# Fitting a minibinder to a bacterial DUF4440 protein

The target is a bacterial protein containing a DUF4440 domain. Its binding site combines a largely hydrophobic helical face with proline-rich loops.

Target sequence: MRPGHTLPILLAAALGCQAAPATDTSAEAKQAIDAADANWARLTAAGHADSLAELYHANGVMLPPNMPPVHGREAIRAFMTTMNSMSSPPPVLRVWAESVWASGPHALELGRWHFAWPAAAKRPPGAPAADSGKYIVRWVQENGRWLMAQDIWNSDVALPMAPAPTPKKS

Starting minibinder, 83 residues: MEEAYENFLTALAKVIDAAPDNEGKYIALYYVLQLAGVAIAKAEAVLNGDDEDDEDYMDEEELEEYLEAWEDYLEDLLEALQQ

Predicted complex (target, then binder):
Amino acid sequence: MRPGHTLPILLAAALGCQAAPATDTSAEAKQAIDAADANWARLTAAGHADSLAELYHANGVMLPPNMPPVHGREAIRAFMTTMNSMSSPPPVLRVWAESVWASGPHALELGRWHFAWPAAAKRPPGAPAADSGKYIVRWVQENGRWLMAQDIWNSDVALPMAPAPTPKKS
Amino acid sequence: MEEAYENFLTALAKVIDAAPDNEGKYIALYYVLQLAGVAIAKAEAVLNGDDEDDEDYMDEEELEEYLEAWEDYLEDLLEALQQ
């Protein structure tokens, strides 16, 4: 049992509550999630984008910016491998957790990301050479494994988009 | 520049036609299509003789090179999608 929450648990027991006390698992979850993020970075650097999908729950959902949601591990696998094929080489991506809160088998991660293409990369014309942003991931623990259930992110800056039409000058 | 624009549009159409039914692959194309939309807007502005505002302006020579880079990129992408 973790320190800091025993009094409410004891009070619930004193009031005849039969449920097992909830446990603050934030420190253990953060450690596990940091390890998963490091594994994610390693698999990305090694070119194993298809293996990254295994970090998602079977019914996981990706919520990329300015795109429809991607539902399910297999669609996420296809999305990630296709995104990796959109440049040669793929960009170098870094992720790091800023905070994790967990209760039982559920966790929320708030983190940051940064990517950059090497200078010689063939990337979509008009794409920025580097970008940074933030994400929220909801994790669920199943059979001792932490898996990403929802993954939403966006850039700190707007993606270059076609400008709105301006009124024609006289 | 008109030839470069037509070549770009042809390459883009081939990528769109090659888009698979697979949801993940299809959705990933949104990123490239959004950037290609910007390229179309730039090309149309030049062809129509529209405003040369300071934002993102390209002269015809710059635009031709940009569209040629797009065509080259889209040809590589098409190859990757057909794996």

The binder's second helix lies against target F79, M83 and M86 and the loop around M67, while its third helix meets the target loop from K122 to P125. All structures and binding changes here come from a computational model, with nothing measured. Each variant is made from the best design so far, the incumbent, and compared with it.

## The second helix and its neighbours

Does predicted binding rise after E23Y and L35I? No, it stays flat. Binder position 23, formerly at the fringe, gains a hydrogen bond to the backbone of target P69. I35 rests on target P124 and A127 just as the similarly sized leucine does, and binder A41 reaches target P163. The added contacts bring no clear benefit, so the starting design remains the incumbent.

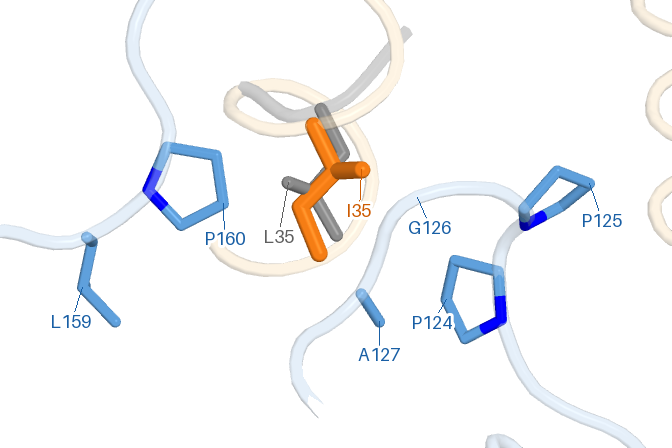
L35I near target P124 and A127, with the old side chain gray, the new one orange and target residues blue. These views use one predicted model apiece and draw its polar contacts as dashes; the description keeps to bonds found in a majority of the models.

Would a variant with A28D, Y31F, L35F and Y66F be expected to bind less well? Yes, far less well. The model cannot place it reliably, so only the old contacts guide us. Binder A28 sits against target F79, T82 and M83, where burying a charged aspartate would probably be costly. The three new phenylalanines may share the blame.

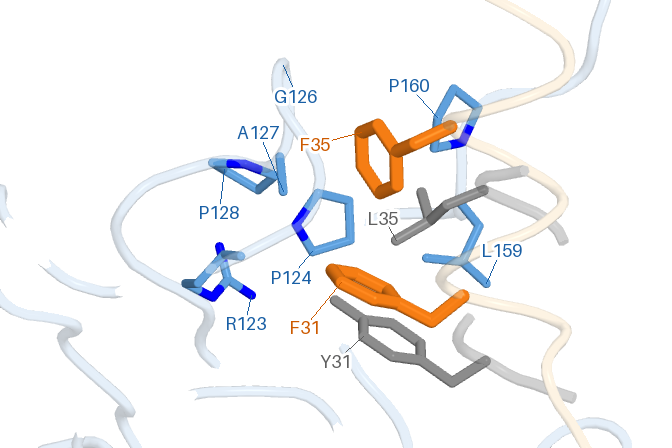
L35F and Y31F with target P124, A127 and L159.

## The third helix and the loop around target P125

Is the variant with Q34M, L35R, D51L and Y73W a stronger predicted binder? No, it is equivalent, and we set it aside. M34 gives up glutamine's hydrogen bond to the backbone of target N66, while R35 adds one to the backbone of target G126. W73 keeps tyrosine's hydrogen bond to the target M86 backbone but trades target P125 for K122. Binder position 51 has no lasting contact either way. Gains and losses may cancel.

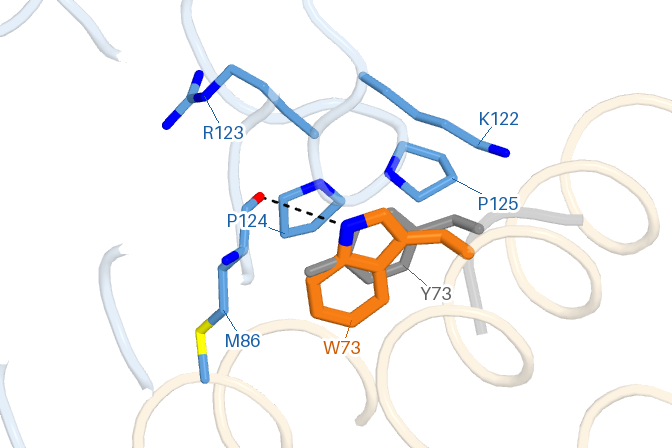
Y73W beside target M86 and the K122 to P125 loop.

Does modelled binding rise when Y73W comes with A69E instead? Yes, it rises, and both mutations are carried forward. The longer E69 leans on target P125, which alanine only grazes. W73 keeps the backbone hydrogen bond and spans target M86 and K122 through P125; its broad ring suits methionine and proline surfaces. Binder E23 and Y31 gain contacts, while L35 and Y66 lose some. We cannot credit either mutation alone.

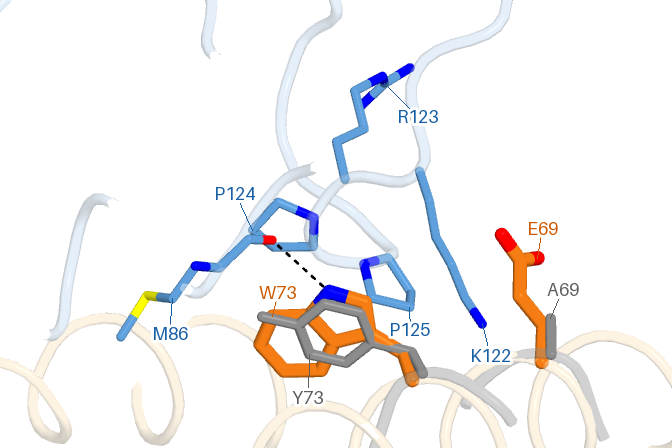
Y73W and A69E with target M86, K122 and P125.

Would A28M, E69W, W70Y and D76Y weaken predicted binding? Yes, greatly, and no dependable bound structure emerges. Methionine may crowd the spot that binder A28 fills against target F79, T82 and M83. D76Y removes a charge that pairs with target K122, and the other mutations alter side chains resting on target P125. Any of these could contribute.

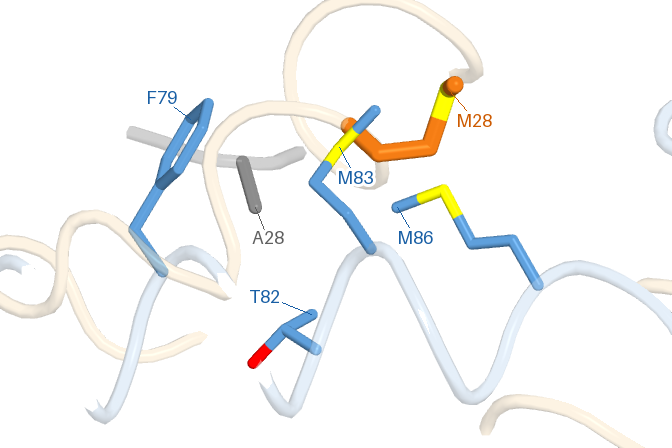
A28M, laid onto the earlier design's pose, with target F79, T82 and M83.

## Along the second helix

Is the G24E and Y66F variant predicted to be stronger than the incumbent? No, it is much weaker. Binder G24 lies close to target A75, A78 and F79. Glutamate there meets target A75, while binder E23 loses that contact, suggesting there is little room. F66 settles against target P125 and G126, but binder W73 loses target K122. The two mutations' effects remain entangled.

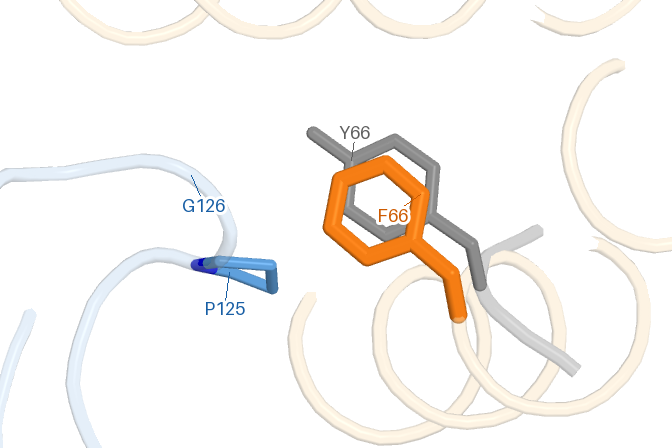
Y66F next to target P125 and G126.

Does computed binding rise after P20K and Q34G? Yes, it rises, and this variant becomes the incumbent. Neither proline nor lysine at binder position 20 makes lasting contact with the target, and G34 gives up the hydrogen bond to the target N66 backbone. The contacts do not explain the gain, though that bond appears dispensable.

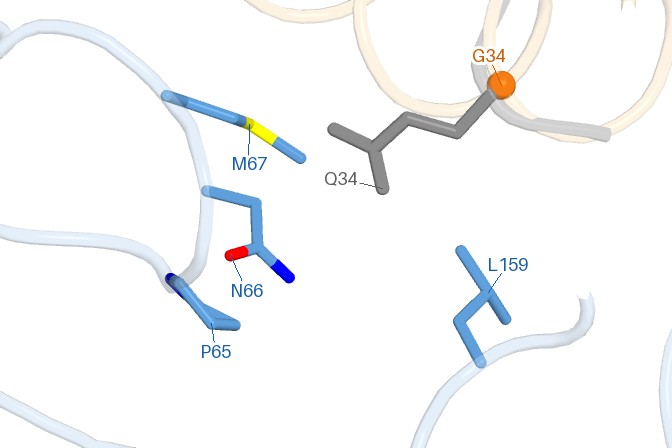
Q34G near target N66, M67 and L159.

Should we expect the Y31R and W73V variant to bind less well? Yes, far less well, and its placement is uncertain. In the incumbent, Y31 nestles among target M83, M86, P124 and L159, and W73 covers target M86 and R123 through P125. Arginine brings charge to a greasy patch, and valine lacks tryptophan's reach and hydrogen bond donor. Both plausibly hurt.

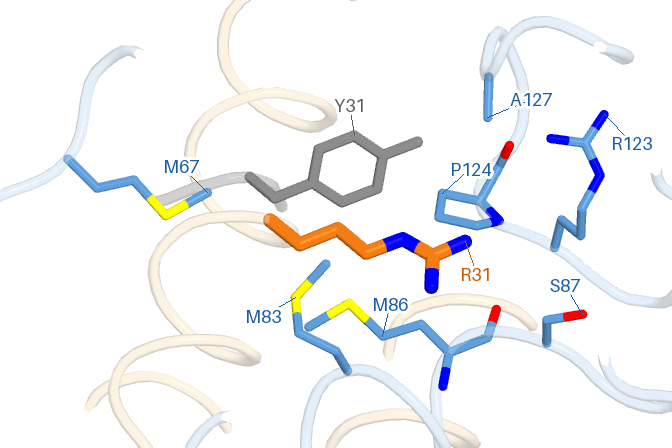
Y31R, laid onto the earlier design's pose, with target M83, M86 and P124.

Do G24W and Y31W make a stronger predicted binder? No, a much weaker one. W31 keeps target P124 but exchanges M83, M86 and L159 for W117 and A127. W24 presses on target V70 and A75, while binder I27 loses its hold on V70. Bulk in place of glycine may be wedging the surfaces apart, although this pair cannot establish that.

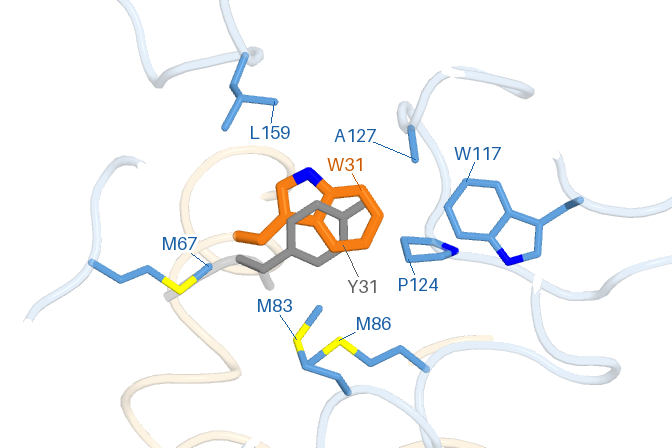
Y31W among target M83, W117, P124 and A127.

Would E23R with A28Q bind less well in the model? Yes, by a wide margin. R23 gains a hydrogen bond to the backbone of target P69. Q28 gains one to the backbone of target F79 and extends to M86, but binder Y31 loses target M83 and M86. The larger residue at 28 may displace its neighbour at a cost the new bonds cannot repay.

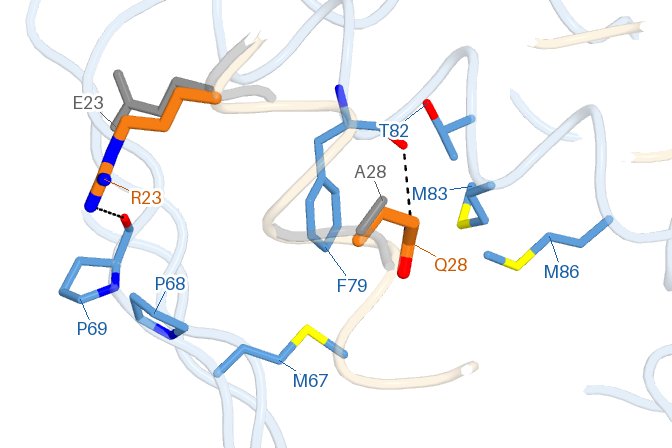
A28Q and E23R with target P69, F79, M83 and M86.

## Around the target's helical face

Does predicted binding rise after D72N and L77P? No, it falls. Neutral N72 loses the salt bridge to target K122, although binder D76 gains contact with that lysine. Binder position 77 only skims the target before and after, but proline tends to disrupt a helix. Lost charge pairing and helix distortion are both reasonable explanations.

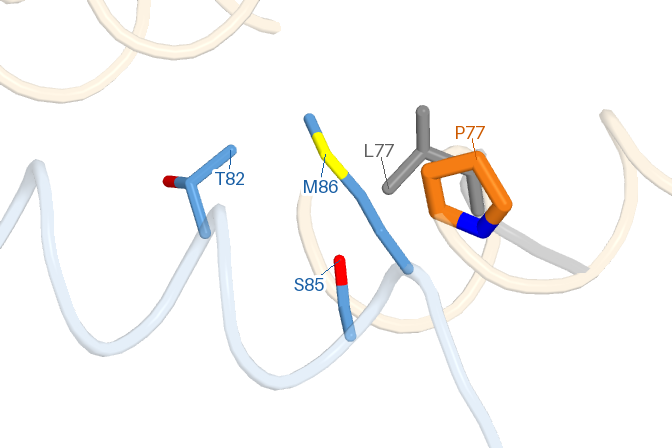
L77P near target T82, S85 and M86.

Would Y31W with L81I be expected to bind less well? No, about as well, so the incumbent stays. This time W31 retains target M83, M86 and P124 while trading L159 for W117 and A127. I81, like leucine, merely brushes target T82. Since tryptophan seems tolerated at 31, G24W becomes the likelier cause of the large drop when those two are paired.

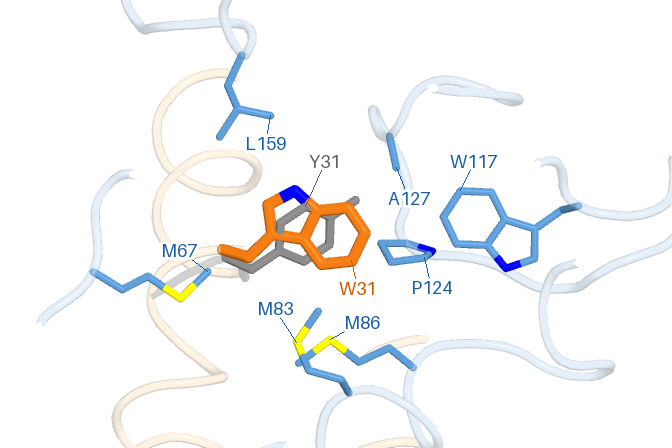
Y31W with target M83, M86, W117 and P124.

Is the I27G and L29N variant stronger in the model? No, it is far weaker. Binder I27 fills a hydrophobic patch of target M67, P68, V70 and F79, which glycine cannot cover. N29 newly meets target M67, but binder A28 loses target F79 and M83, and binder Y31 also loses M83. Removing the isoleucine probably unseats the helix, though N29 may play a part.

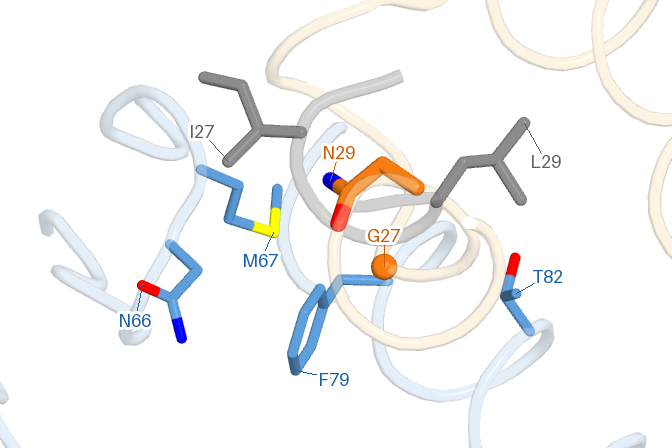
I27G and L29N near target M67 and F79, with the old binder laid onto the new pose.

Does predicted binding rise with I27V, A28I, E69D and W73L? No, it falls sharply. V27 and I28 keep their predecessors' partners, though perhaps with a poorer fit. The shorter D69 and L73 retreat from target P125, and leucine cannot supply the hydrogen bond to the target M86 backbone. Binder V38 also loses target P160. New hydrogen bonds from binder E23 to target H71 evidently do not compensate.

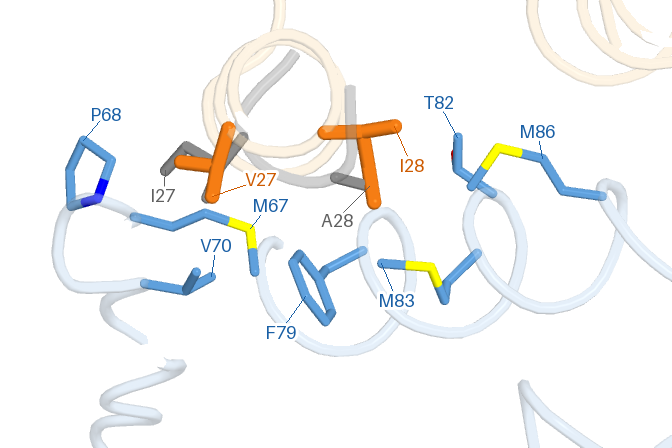
I27V and A28I against target M67, V70, F79 and M83.

## The rim near target A78

Would N22V, K25Y, Y66I and W73E lower expected binding? Yes, severely, and the model finds no trustworthy arrangement. In the incumbent, N22, K25 and Y66 are all peripheral, whereas W73 bridges target M86 and the proline-rich loop. Replacing that ring with a small, charged side chain is the leading suspect, though it is not tested alone.

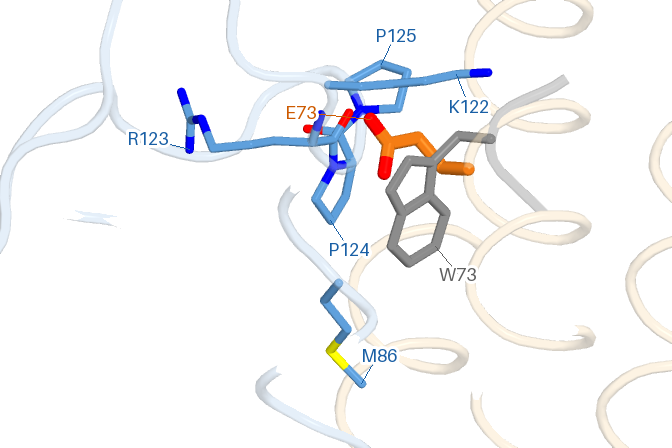
W73E, laid onto the earlier design's pose, with target M86 and K122 through P125.

Do K25Y and Y66F give a stronger predicted binder? No, a weaker one. Both positions move from glancing to closer contact, Y25 with target A78 and F66 with target P125, while binder V38 loses target P160. Extra packing at the rim may shift the binder unfavorably, but the contacts do not settle the cause.

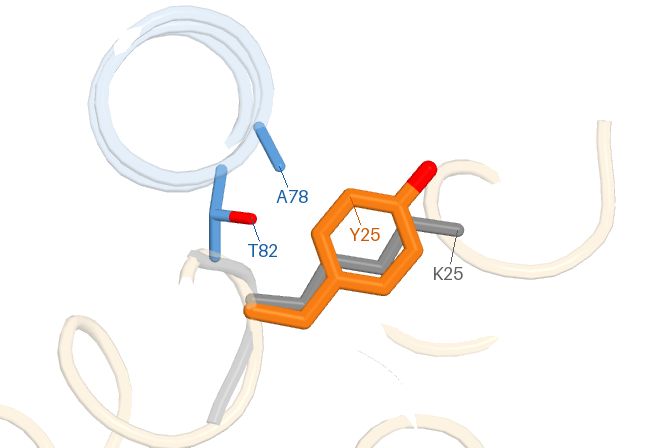
K25Y beside target A78 and T82.

Does computed binding rise after D17E, K25E, Y26I and D59S? Yes, it rises, and all four are kept. E25 stays at the edge of target A78, F79 and T82, as lysine does, and the other three positions have no persistent target contact before or after. The contacts leave this gain unexplained; changes in the binder's charge or folding are possibilities.

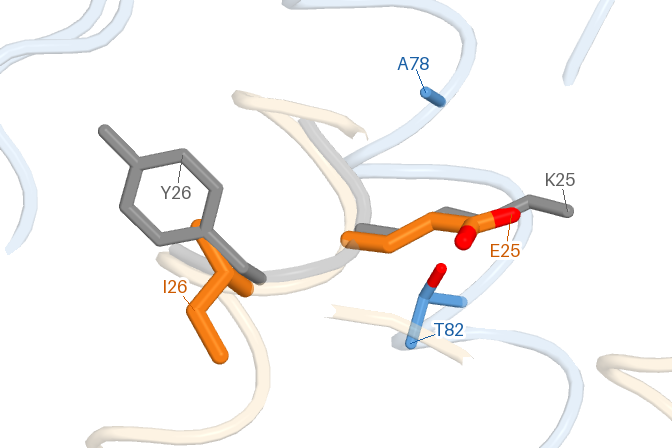
K25E and Y26I with target A78 and T82.

## The whole interface

This last variant is the best overall and is predicted to bind far better than the start. It carries D17E, P20K, K25E, Y26I, Q34G, D59S, A69E and Y73W.

Final sequence: MEEAYENFLTALAKVIEAAKDNEGEIIALYYVLGLAGVAIAKAEAVLNGDDEDDEDYMSEEELEEYLEEWEDWLEDLLEALQQ

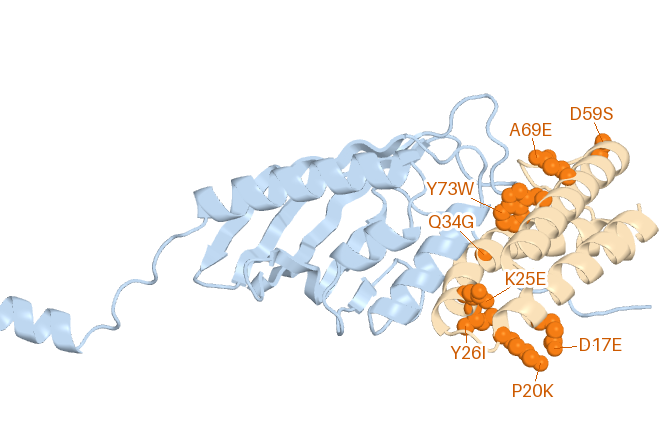
The final complex, with the target pale blue, the binder pale orange and side chains that differ from the start as orange spheres.

What, then, does this target want? On the binder's second helix, the predictions favor a substantial hydrophobic residue at 27, against target M67, P68, V70 and F79. They favor small residues nearby, G24 and A28, where the target helix comes close, and an aromatic ring at 31, either tyrosine or tryptophan. Binder Y30, V32, L35 and V38 extend this nonpolar face.

On the third helix, they favor W73 together with E69. The tryptophan covers target M86 and K122 through P125 and donates a hydrogen bond to the M86 backbone, while the glutamate joins binder Y66 and W70 around target P125. Acidic binder residues at 72 and 76 pair with target K122.

Because every variant combines mutations, these preferences are inferences. Within that limit, the predictions favor avoiding bulk or charge at binder positions 24 and 28, glycine at 27, charge at 31, smaller or charged residues at 73, and proline within the third helix. They also favor preserving the close hydrophobic fit over adding hydrogen bonds at its edge.